Engineer: The target is C-type lectin domain family 4 member A isoform X2, from Ostreidae.

Target sequence: MEEEPEETIECPGVWEENDGSKYCFVISKADWDLAERKCSMMGGHLVAIESESEDMWIYERMNFYTNITGPDAKWWSGGTDKDSEDIFYWQHSRQNLTFDKWNYGDPSGDKDENCLLLLLLDHWQDYPCSDEYSFICEK

Starting minibinder: RPRELRDRLNELLRGGGTKEEIIEAFKEVAEFAEERIKESKERIAEREENPDEMSEEEREKANEEDEMRIATYEKRAIKSKPEIVKLQ

Folding the sequences together gives this model.
Amino acid sequence: MEEEPEETIECPGVWEENDGSKYCFVISKADWDLAERKCSMMGGHLVAIESESEDMWIYERMNFYTNITGPDAKWWSGGTDKDSEDIFYWQHSRQNLTFDKWNYGDPSGDKDENCLLLLLLDHWQDYPCSDEYSFICEK
Amino acid sequence: RPRELRDRLNELLRGGGTKEEIIEAFKEVAEFAEERIKESKERIAEREENPDEMSEEEREKANEEDEMRIATYEKRAIKSKPEIVKLQ
């Protein structure tokens, strides 16, 4: 029964509720691996978008944050194809995408672009996991 | 190269490229998708012609992955065609 406490951090803003899930929009930028780590430390995971209604709500909230991020906002999600090229899955659940909102020309098919980025202006795209962006945690 | 096709298409759509430039960029994206579909189908066919190179379970899993790649790239071609028609 005795385990050492896990390192935790708090959502720097607030947890926003939608349809039974809670979301933290983290403005500060991180590469994908660090963003995943930070979401885990908040008790959640990088966001997985599994329906049209969830996507619409998230994009509405991304638009809300443009007063801080600017109009060209980009946010990491939990999607990746690191295990098998061109086969994207949600890292937390290990489930392949069932719903998607890929932009035209995405996923690009580039072996160096393995992480799923949400672009306010351009829907879903794959980008290098080493690039630094804002990110969205879900619990 | 595939990143360059996506980036050029996005640039043209944002920067007001000519109708002809946008049509060509959509065609290039679709052509790449068709190439990836062809490659995936060839891998499936080769595994079926060489059934002893791996277990049935391994072959089924590999074929399933390639079918998922085909579905991904077919969806991209479906998205691109209405835009090409609209611009022409």

Analyst: All structures and outcomes here are computed predictions, not assay results.

Engineer: In the first round, is complex formation favoured or disfavoured by the binder changes p.Thr72Ser/p.Tyr73Lys?

Analyst: Disfavoured, by prediction, so the starting design remains the current lead. In the binder's third helix, Thr72 rests against target Pro107, which the smaller serine only grazes. Tyr73 packs against and hydrogen-bonds to target Asp86; lysine instead forms a salt bridge there and bonds to Pro107's backbone. Packing on target Gly105 and Gly109 also thins. The new polar contacts may not repay the lost fit, but neither change is isolated.

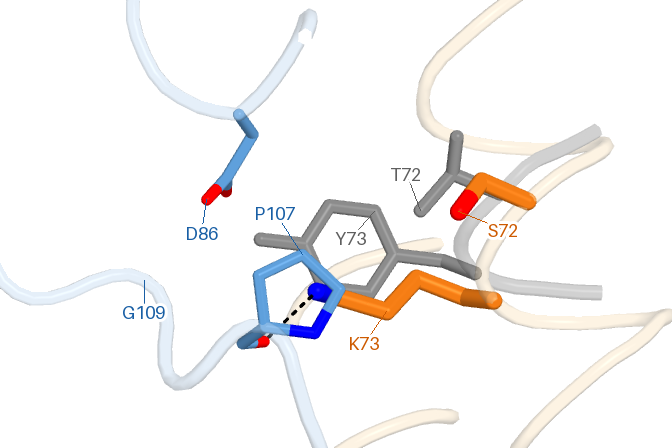
Binder p.Thr72Ser/p.Tyr73Lys near target Asp86, Pro107 and Gly109, with old side chains gray, new ones orange and target residues blue. Throughout, dashed lines are the polar contacts of just the one model drawn; the text goes by what most predictions agree on, which may be fewer bonds.

Engineer: Should p.Arg36Lys be avoided?

Analyst: Not necessarily; it's predicted to be neutral, and the lead stands. From the second helix, binder Arg36 forms a salt bridge with target Asp86 and both packs on Gly109 and bonds to its backbone. Lysine merely brushes Asp86, so those contacts seem dispensable.

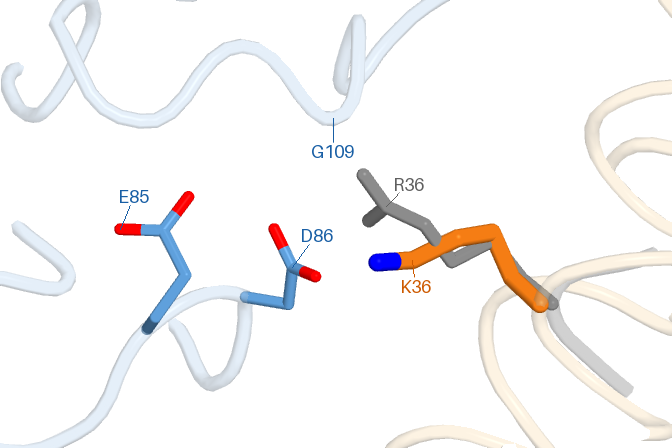
Binder p.Arg36Lys with target Glu85, Asp86 and Gly109.

Engineer: Would p.Lys81Arg likely compromise the binder's hold?

Analyst: Unlikely; the modelled hold stays about the same, so the lead is unchanged. This third-helix position keeps its positive charge, and neither side chain steadily touches the target.

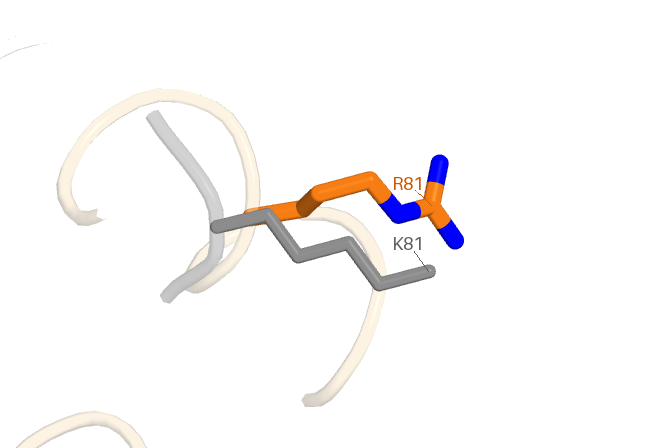
Binder p.Lys81Arg, with no target residue close enough to draw.

Engineer: Is complex formation favoured or disfavoured by p.Arg76Gln?

Analyst: Favoured, the predictions say, and this becomes the current lead. Both side chains reach from the third helix to pack on target Gly105 and hydrogen-bond to Pro107's backbone, so the contacts don't explain the gain. Possibly a shorter, neutral amide suits a spot where arginine's charge has no salt-bridge partner.

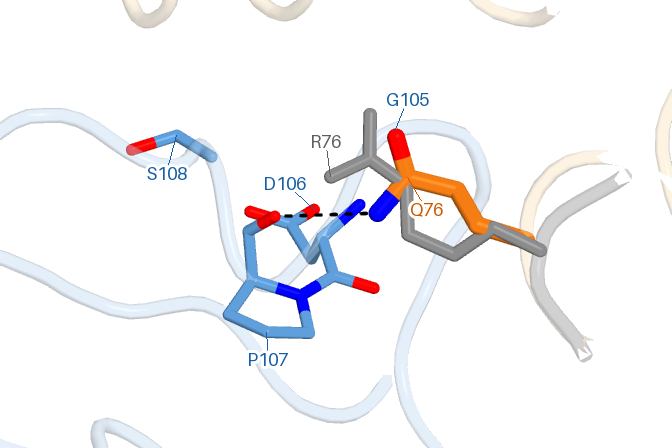
Binder p.Arg76Gln beside target Gly105, Asp106, Pro107 and Ser108.

Engineer: Should p.Arg3Lys/p.Phe26Leu be avoided?

Analyst: Yes, predicted binding drops, and the Gln76 design stays ahead. In the first helix, lysine keeps Arg3's packing on target Asp110 and Glu113 but loses the Glu113 salt bridge and the contact with Pro128. In the second, leucine gives up Phe26's contact with target Tyr104. Binder Leu13 and Val85 now meet that ring, while binder Glu83 lets go of it. Disturbing the pocket around Tyr104 is a plausible cost, though either change could be responsible.

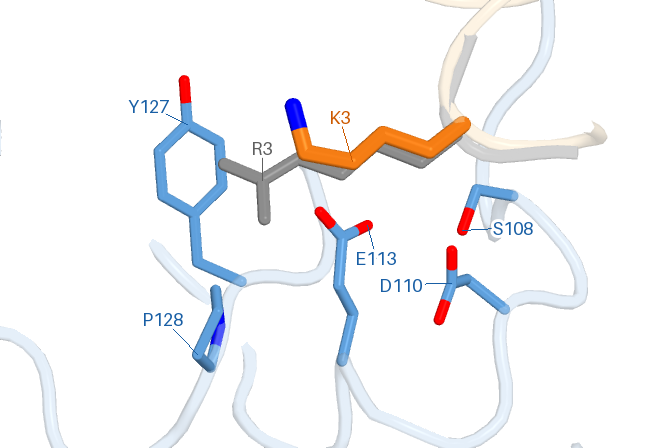
Binder p.Arg3Lys near target Ser108, Asp110, Glu113, Tyr127 and Pro128.

Engineer: Would p.Arg3Phe likely weaken the hold?

Analyst: Unlikely; the computed hold is much the same, and the lead stays. Phenylalanine gives up the salt bridge to target Glu113 but spreads across Ser108, Asp110, Asn114, Asp126, Tyr127 and Pro128. Binder Arg6 loses its bonds to target Glu113 and Gln125. Broader packing may offset the lost polar contacts.

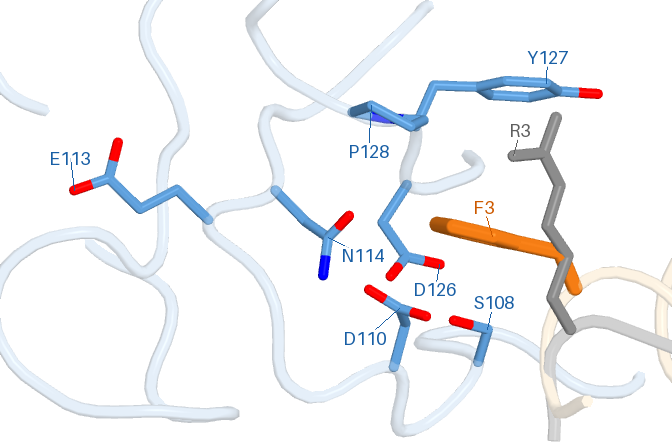
Binder p.Arg3Phe among target Ser108, Asp110, Glu113, Asn114, Asp126, Tyr127 and Pro128.

Engineer: Does p.Arg3Tyr/p.Arg6Trp favour or disfavour the complex?

Analyst: It strongly disfavours it in the prediction, and is dropped. The variant has no reliable placement on the target, so its contacts are unknown. In the lead, first-helix Arg6 forms salt bridges with target Asp106, Glu113 and Asp126, which tryptophan cannot do. Since position 3 tolerates a ring, losing Arg6 is the likelier cause, though losing both positive charges together could also matter.

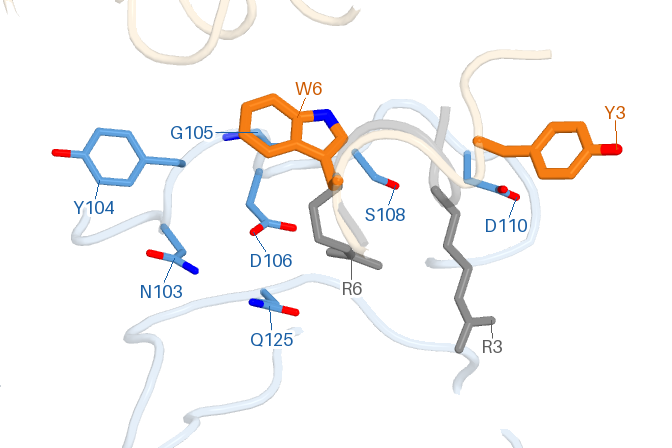
Binder p.Arg3Tyr/p.Arg6Trp laid onto the earlier design's pose, near target Tyr104, Asp106, Asp110 and Gln125.

Engineer: Is p.Leu13Ile one to avoid?

Analyst: Not necessarily; predicted binding holds level, as does the lead. Binder Leu13, in the first helix, only skims target Tyr104, and isoleucine makes no lasting contact. There seems little to lose.

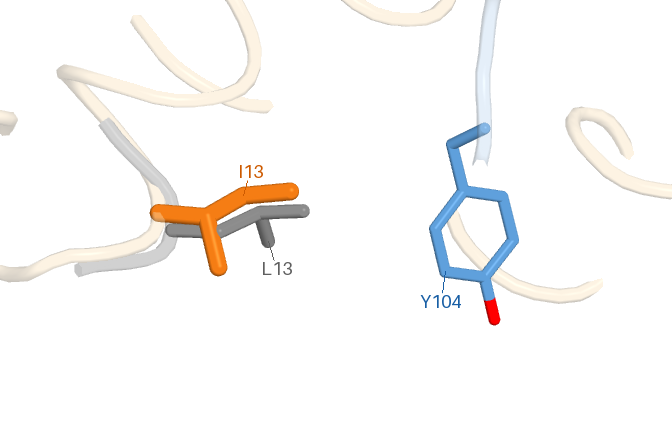
Binder p.Leu13Ile beside target Tyr104.

Engineer: Would p.Glu4Asp/p.Ser80Asn likely compromise the hold?

Analyst: Unlikely; the modelled hold tightens, making this the current lead, with Gln76 retained. First-helix position 4 has no steady target contact either way. In the third helix, asparagine lightly touches target Tyr104 and Gly105, which serine does not. Binder Leu13 now packs on Tyr104, while Arg3 leaves target Pro128 and Arg6 loses its hydrogen bond to target Gln125. A snugger fit around Tyr104 may help, but the credit belongs to the pair.

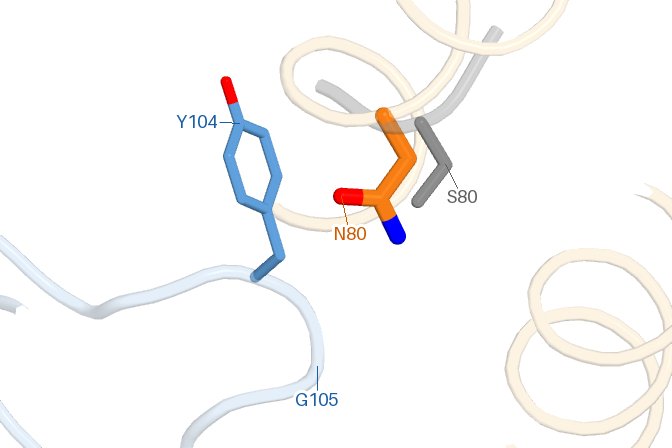
Binder p.Ser80Asn beside target Tyr104 and Gly105.

Engineer: Is complex formation favoured or disfavoured by p.Lys27Glu?

Analyst: Neither; predicted formation is essentially unaffected, and the lead stands. The charge reverses at a second-helix position where neither residue engages the target.

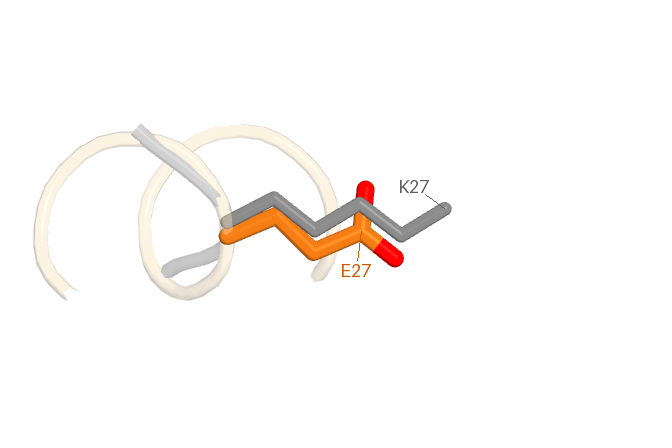
Binder p.Lys27Glu, with no target residue within drawing range.

Engineer: Should p.Pro2Leu/p.Thr72Ile be avoided?

Analyst: Yes, predicted binding falls sharply, so neither is kept. At the start of the first helix, Pro2 lies against target Gly109 and Asp110; leucine meets Ser108 instead. Isoleucine preserves Thr72's contact with target Pro107. Binder Phe32 loses target Gly109, and binder Arg6 loses Ser108 and its bond to Asp126's backbone, though it regains the Gln125 bond. The bulkier pair may unseat this target loop, but their separate effects are unknown.

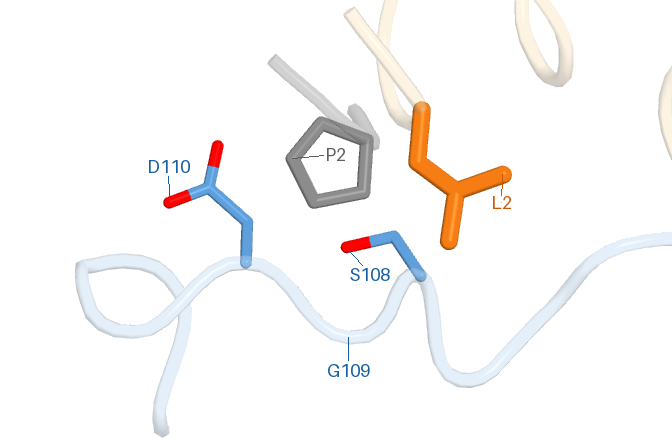
Binder p.Pro2Leu near target Ser108, Gly109 and Asp110.

Engineer: Would p.Arg36Lys/p.Asp52Glu likely loosen the hold?

Analyst: Unlikely; the expected hold is similar, and the lead is unchanged. This time lysine keeps the salt bridge to target Asp86, losing only the bond to Gly109's backbone. Binder position 52 sits in a loop and makes no steady target contact with either acid.

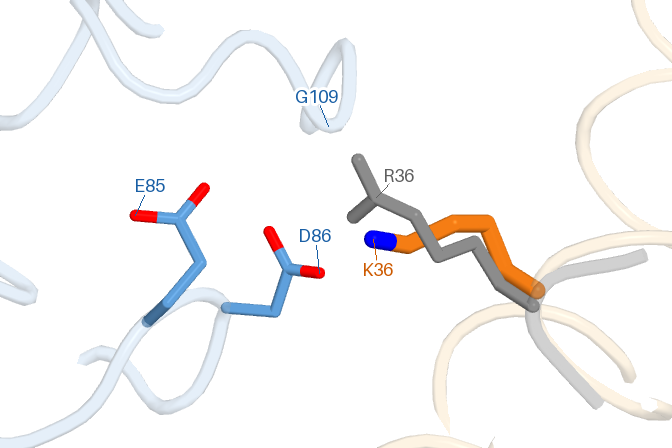
Binder p.Arg36Lys near target Glu85, Asp86 and Gly109.

Engineer: Is the complex favoured or disfavoured by p.Arg36Lys/p.Lys81Arg?

Analyst: Neither, by prediction, so the lead stays. Lysine at 36 pairs with both target Glu85 and Asp86 but again loses the Gly109 bond. Binder Arg3 regains target Pro128, and position 81 remains uninvolved. An extra salt bridge need not help, perhaps because water competes for such charges.

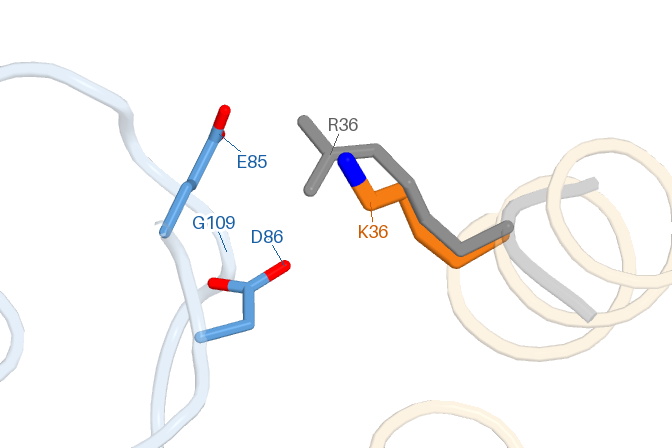
Binder p.Arg36Lys alongside target Glu85, Asp86 and Gly109.

Engineer: Should p.Leu13Arg/p.Arg69Leu be avoided?

Analyst: Yes, computed binding declines, and both are discarded. Arginine at 13 still packs on target Tyr104. In the third helix, leucine keeps Arg69's packing on target Asp86 and Ile87 but cannot supply its hydrogen bonds to Ser84 and the Glu85 backbone. Binder Tyr73 also stops packing on Asp86. Those losses are a plausible cause, although the new charge at 13 could contribute.

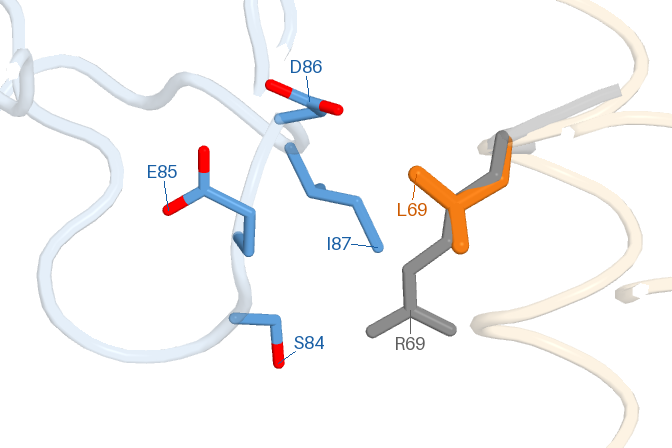
Binder p.Arg69Leu with target Ser84, Glu85, Asp86 and Ile87.

Engineer: Would p.Phe32His/p.Tyr73Val likely compromise the hold?

Analyst: Yes, the modelled hold weakens, and the lead is retained. Second-helix Phe32 covers target Gly109, whereas the smaller, more polar histidine only brushes it and Ser108. Valine, short and lacking a hydroxyl, loses both of Tyr73's contacts with target Asp86. Binder Arg36 shifts its backbone bond from target Gly109 to Pro107. Both large rings probably help fill the interface, but this pair cannot separate them.

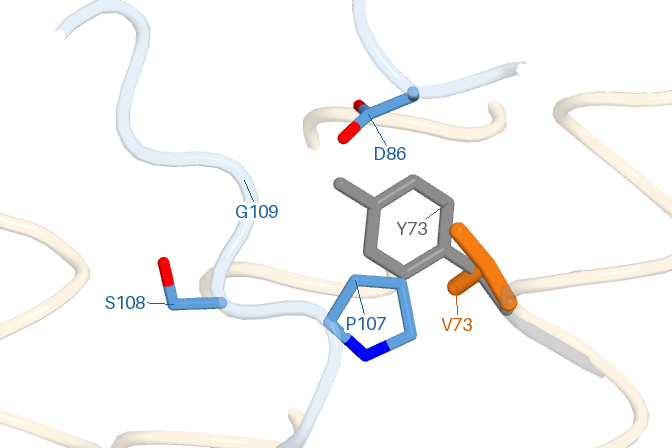
Binder p.Tyr73Val near target Asp86, Pro107, Ser108 and Gly109.

Engineer: Does p.Glu74Ser favour or disfavour complex formation?

Analyst: Neither; the prediction hardly moves, so the lead stands. Neither residue at this third-helix position steadily meets the target. Binder Met68 loses contact with target Asn96, at no apparent cost.

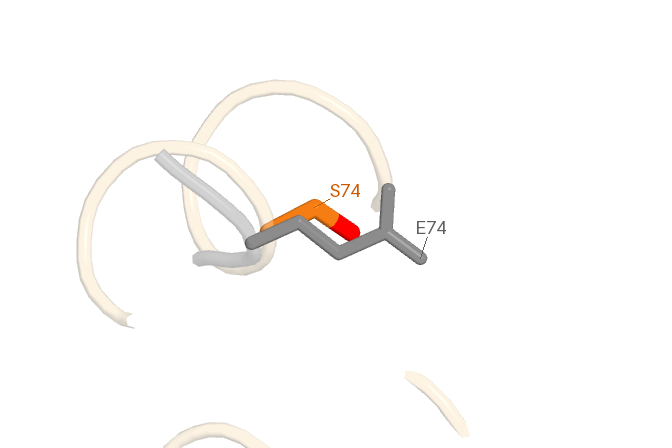
Binder p.Glu74Ser, with no target residue near enough to show.

Engineer: Should p.Asp52Glu alone be avoided?

Analyst: Not necessarily; it's neutral in the prediction and isn't adopted. The loop side chain lengthens by one carbon, keeps its charge and still doesn't engage the target.

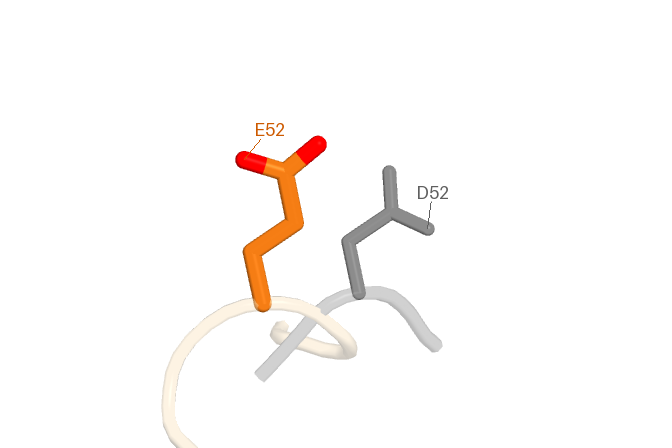
Binder p.Asp52Glu, with no target residue close enough to appear.

Engineer: Would p.Arg14Tyr/p.Glu65Asp likely compromise the hold?

Analyst: Unlikely; the predicted hold stays about level, leaving the lead in place. In the first helix, tyrosine trades Arg14's salt bridge with target Asp122 for a hydrogen bond to Asn103. In the third, aspartate keeps Glu65's bond to target Ser84 and its packing on Ile87. The Asp122 bridge appears replaceable.

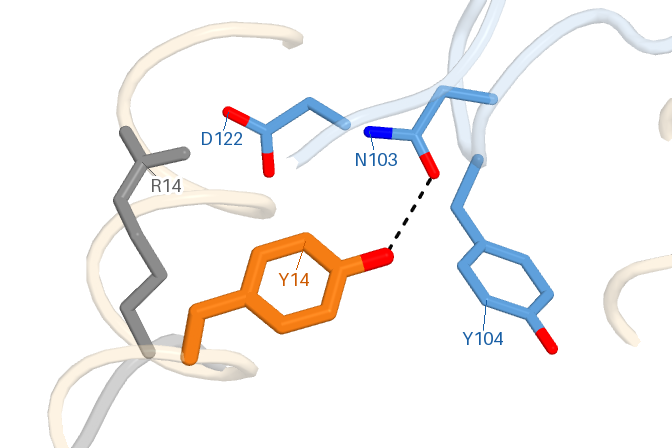
Binder p.Arg14Tyr near target Asn103, Tyr104 and Asp122.

Engineer: Is complex formation favoured or disfavoured by p.Arg36Lys/p.Lys75Arg?

Analyst: Neither, as computed, and the lead stays. Lysine at 36 keeps the salt bridge to target Asp86 without the Gly109 bond, and third-helix arginine at 75 keeps Lys75's bridge to target Asp100. Either basic residue seems to serve at both sites.

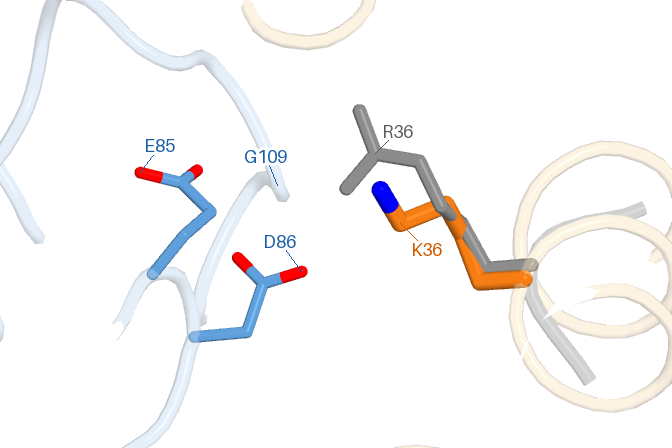
Binder p.Arg36Lys next to target Glu85, Asp86 and Gly109.

Engineer: Which design is best overall?

Analyst: The one carrying p.Glu4Asp/p.Arg76Gln/p.Ser80Asn. It is predicted to bind far better than the start, with a confidently modelled interface.

Its sequence: RPRDLRDRLNELLRGGGTKEEIIEAFKEVAEFAEERIKESKERIAEREENPDEMSEEEREKANEEDEMRIATYEKQAIKNKPEIVKLQ

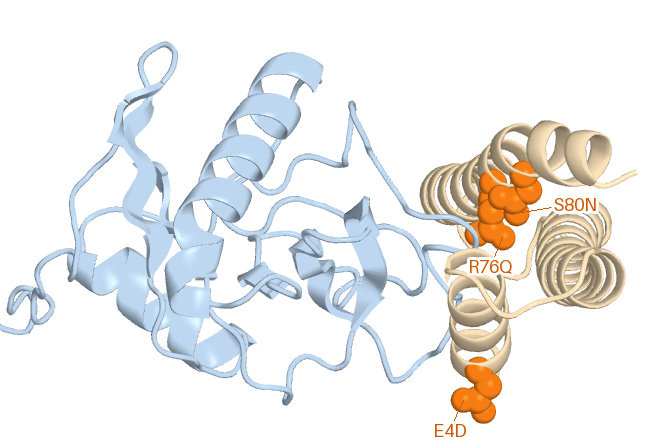
The whole final complex, with the target pale blue, the binder pale orange and side chains that differ from the start as orange spheres.

Engineer: What does this target want from a binder?

Analyst: The predictions favour positive side chains facing its acidic patches, above all binder Arg6 among target Asp106, Glu113 and Asp126. Binder positions 36 and 75, opposite target Asp86 and Asp100, accept lysine or arginine.

They also favour a close fit along the target loop from Tyr104 to Asp110. Binder Leu9, Leu13, Phe26, Lys79 and Glu83 surround Tyr104, binder Pro2 and Phe32 cover Gly109, and binder Thr72 meets Pro107. Neutral Gln76, bonding to that loop's backbone, is the only gain traced to a single change; Asp4 and Asn80 help as a pair. Against target Ser84 to Ile87, binder Arg69 and Tyr73 provide both packing and hydrogen bonds.

Binder positions 3 and 14 can tolerate an aromatic ring, and the changes at 27, 52, 74 and 81 make little predicted difference. The things to avoid, all inferred from paired changes, are replacing Arg6 with a bulky ring, shrinking the aromatics at 26, 32 and 73, altering the compact fit of Pro2 and Thr72, and removing Arg69's hydrogen bonds.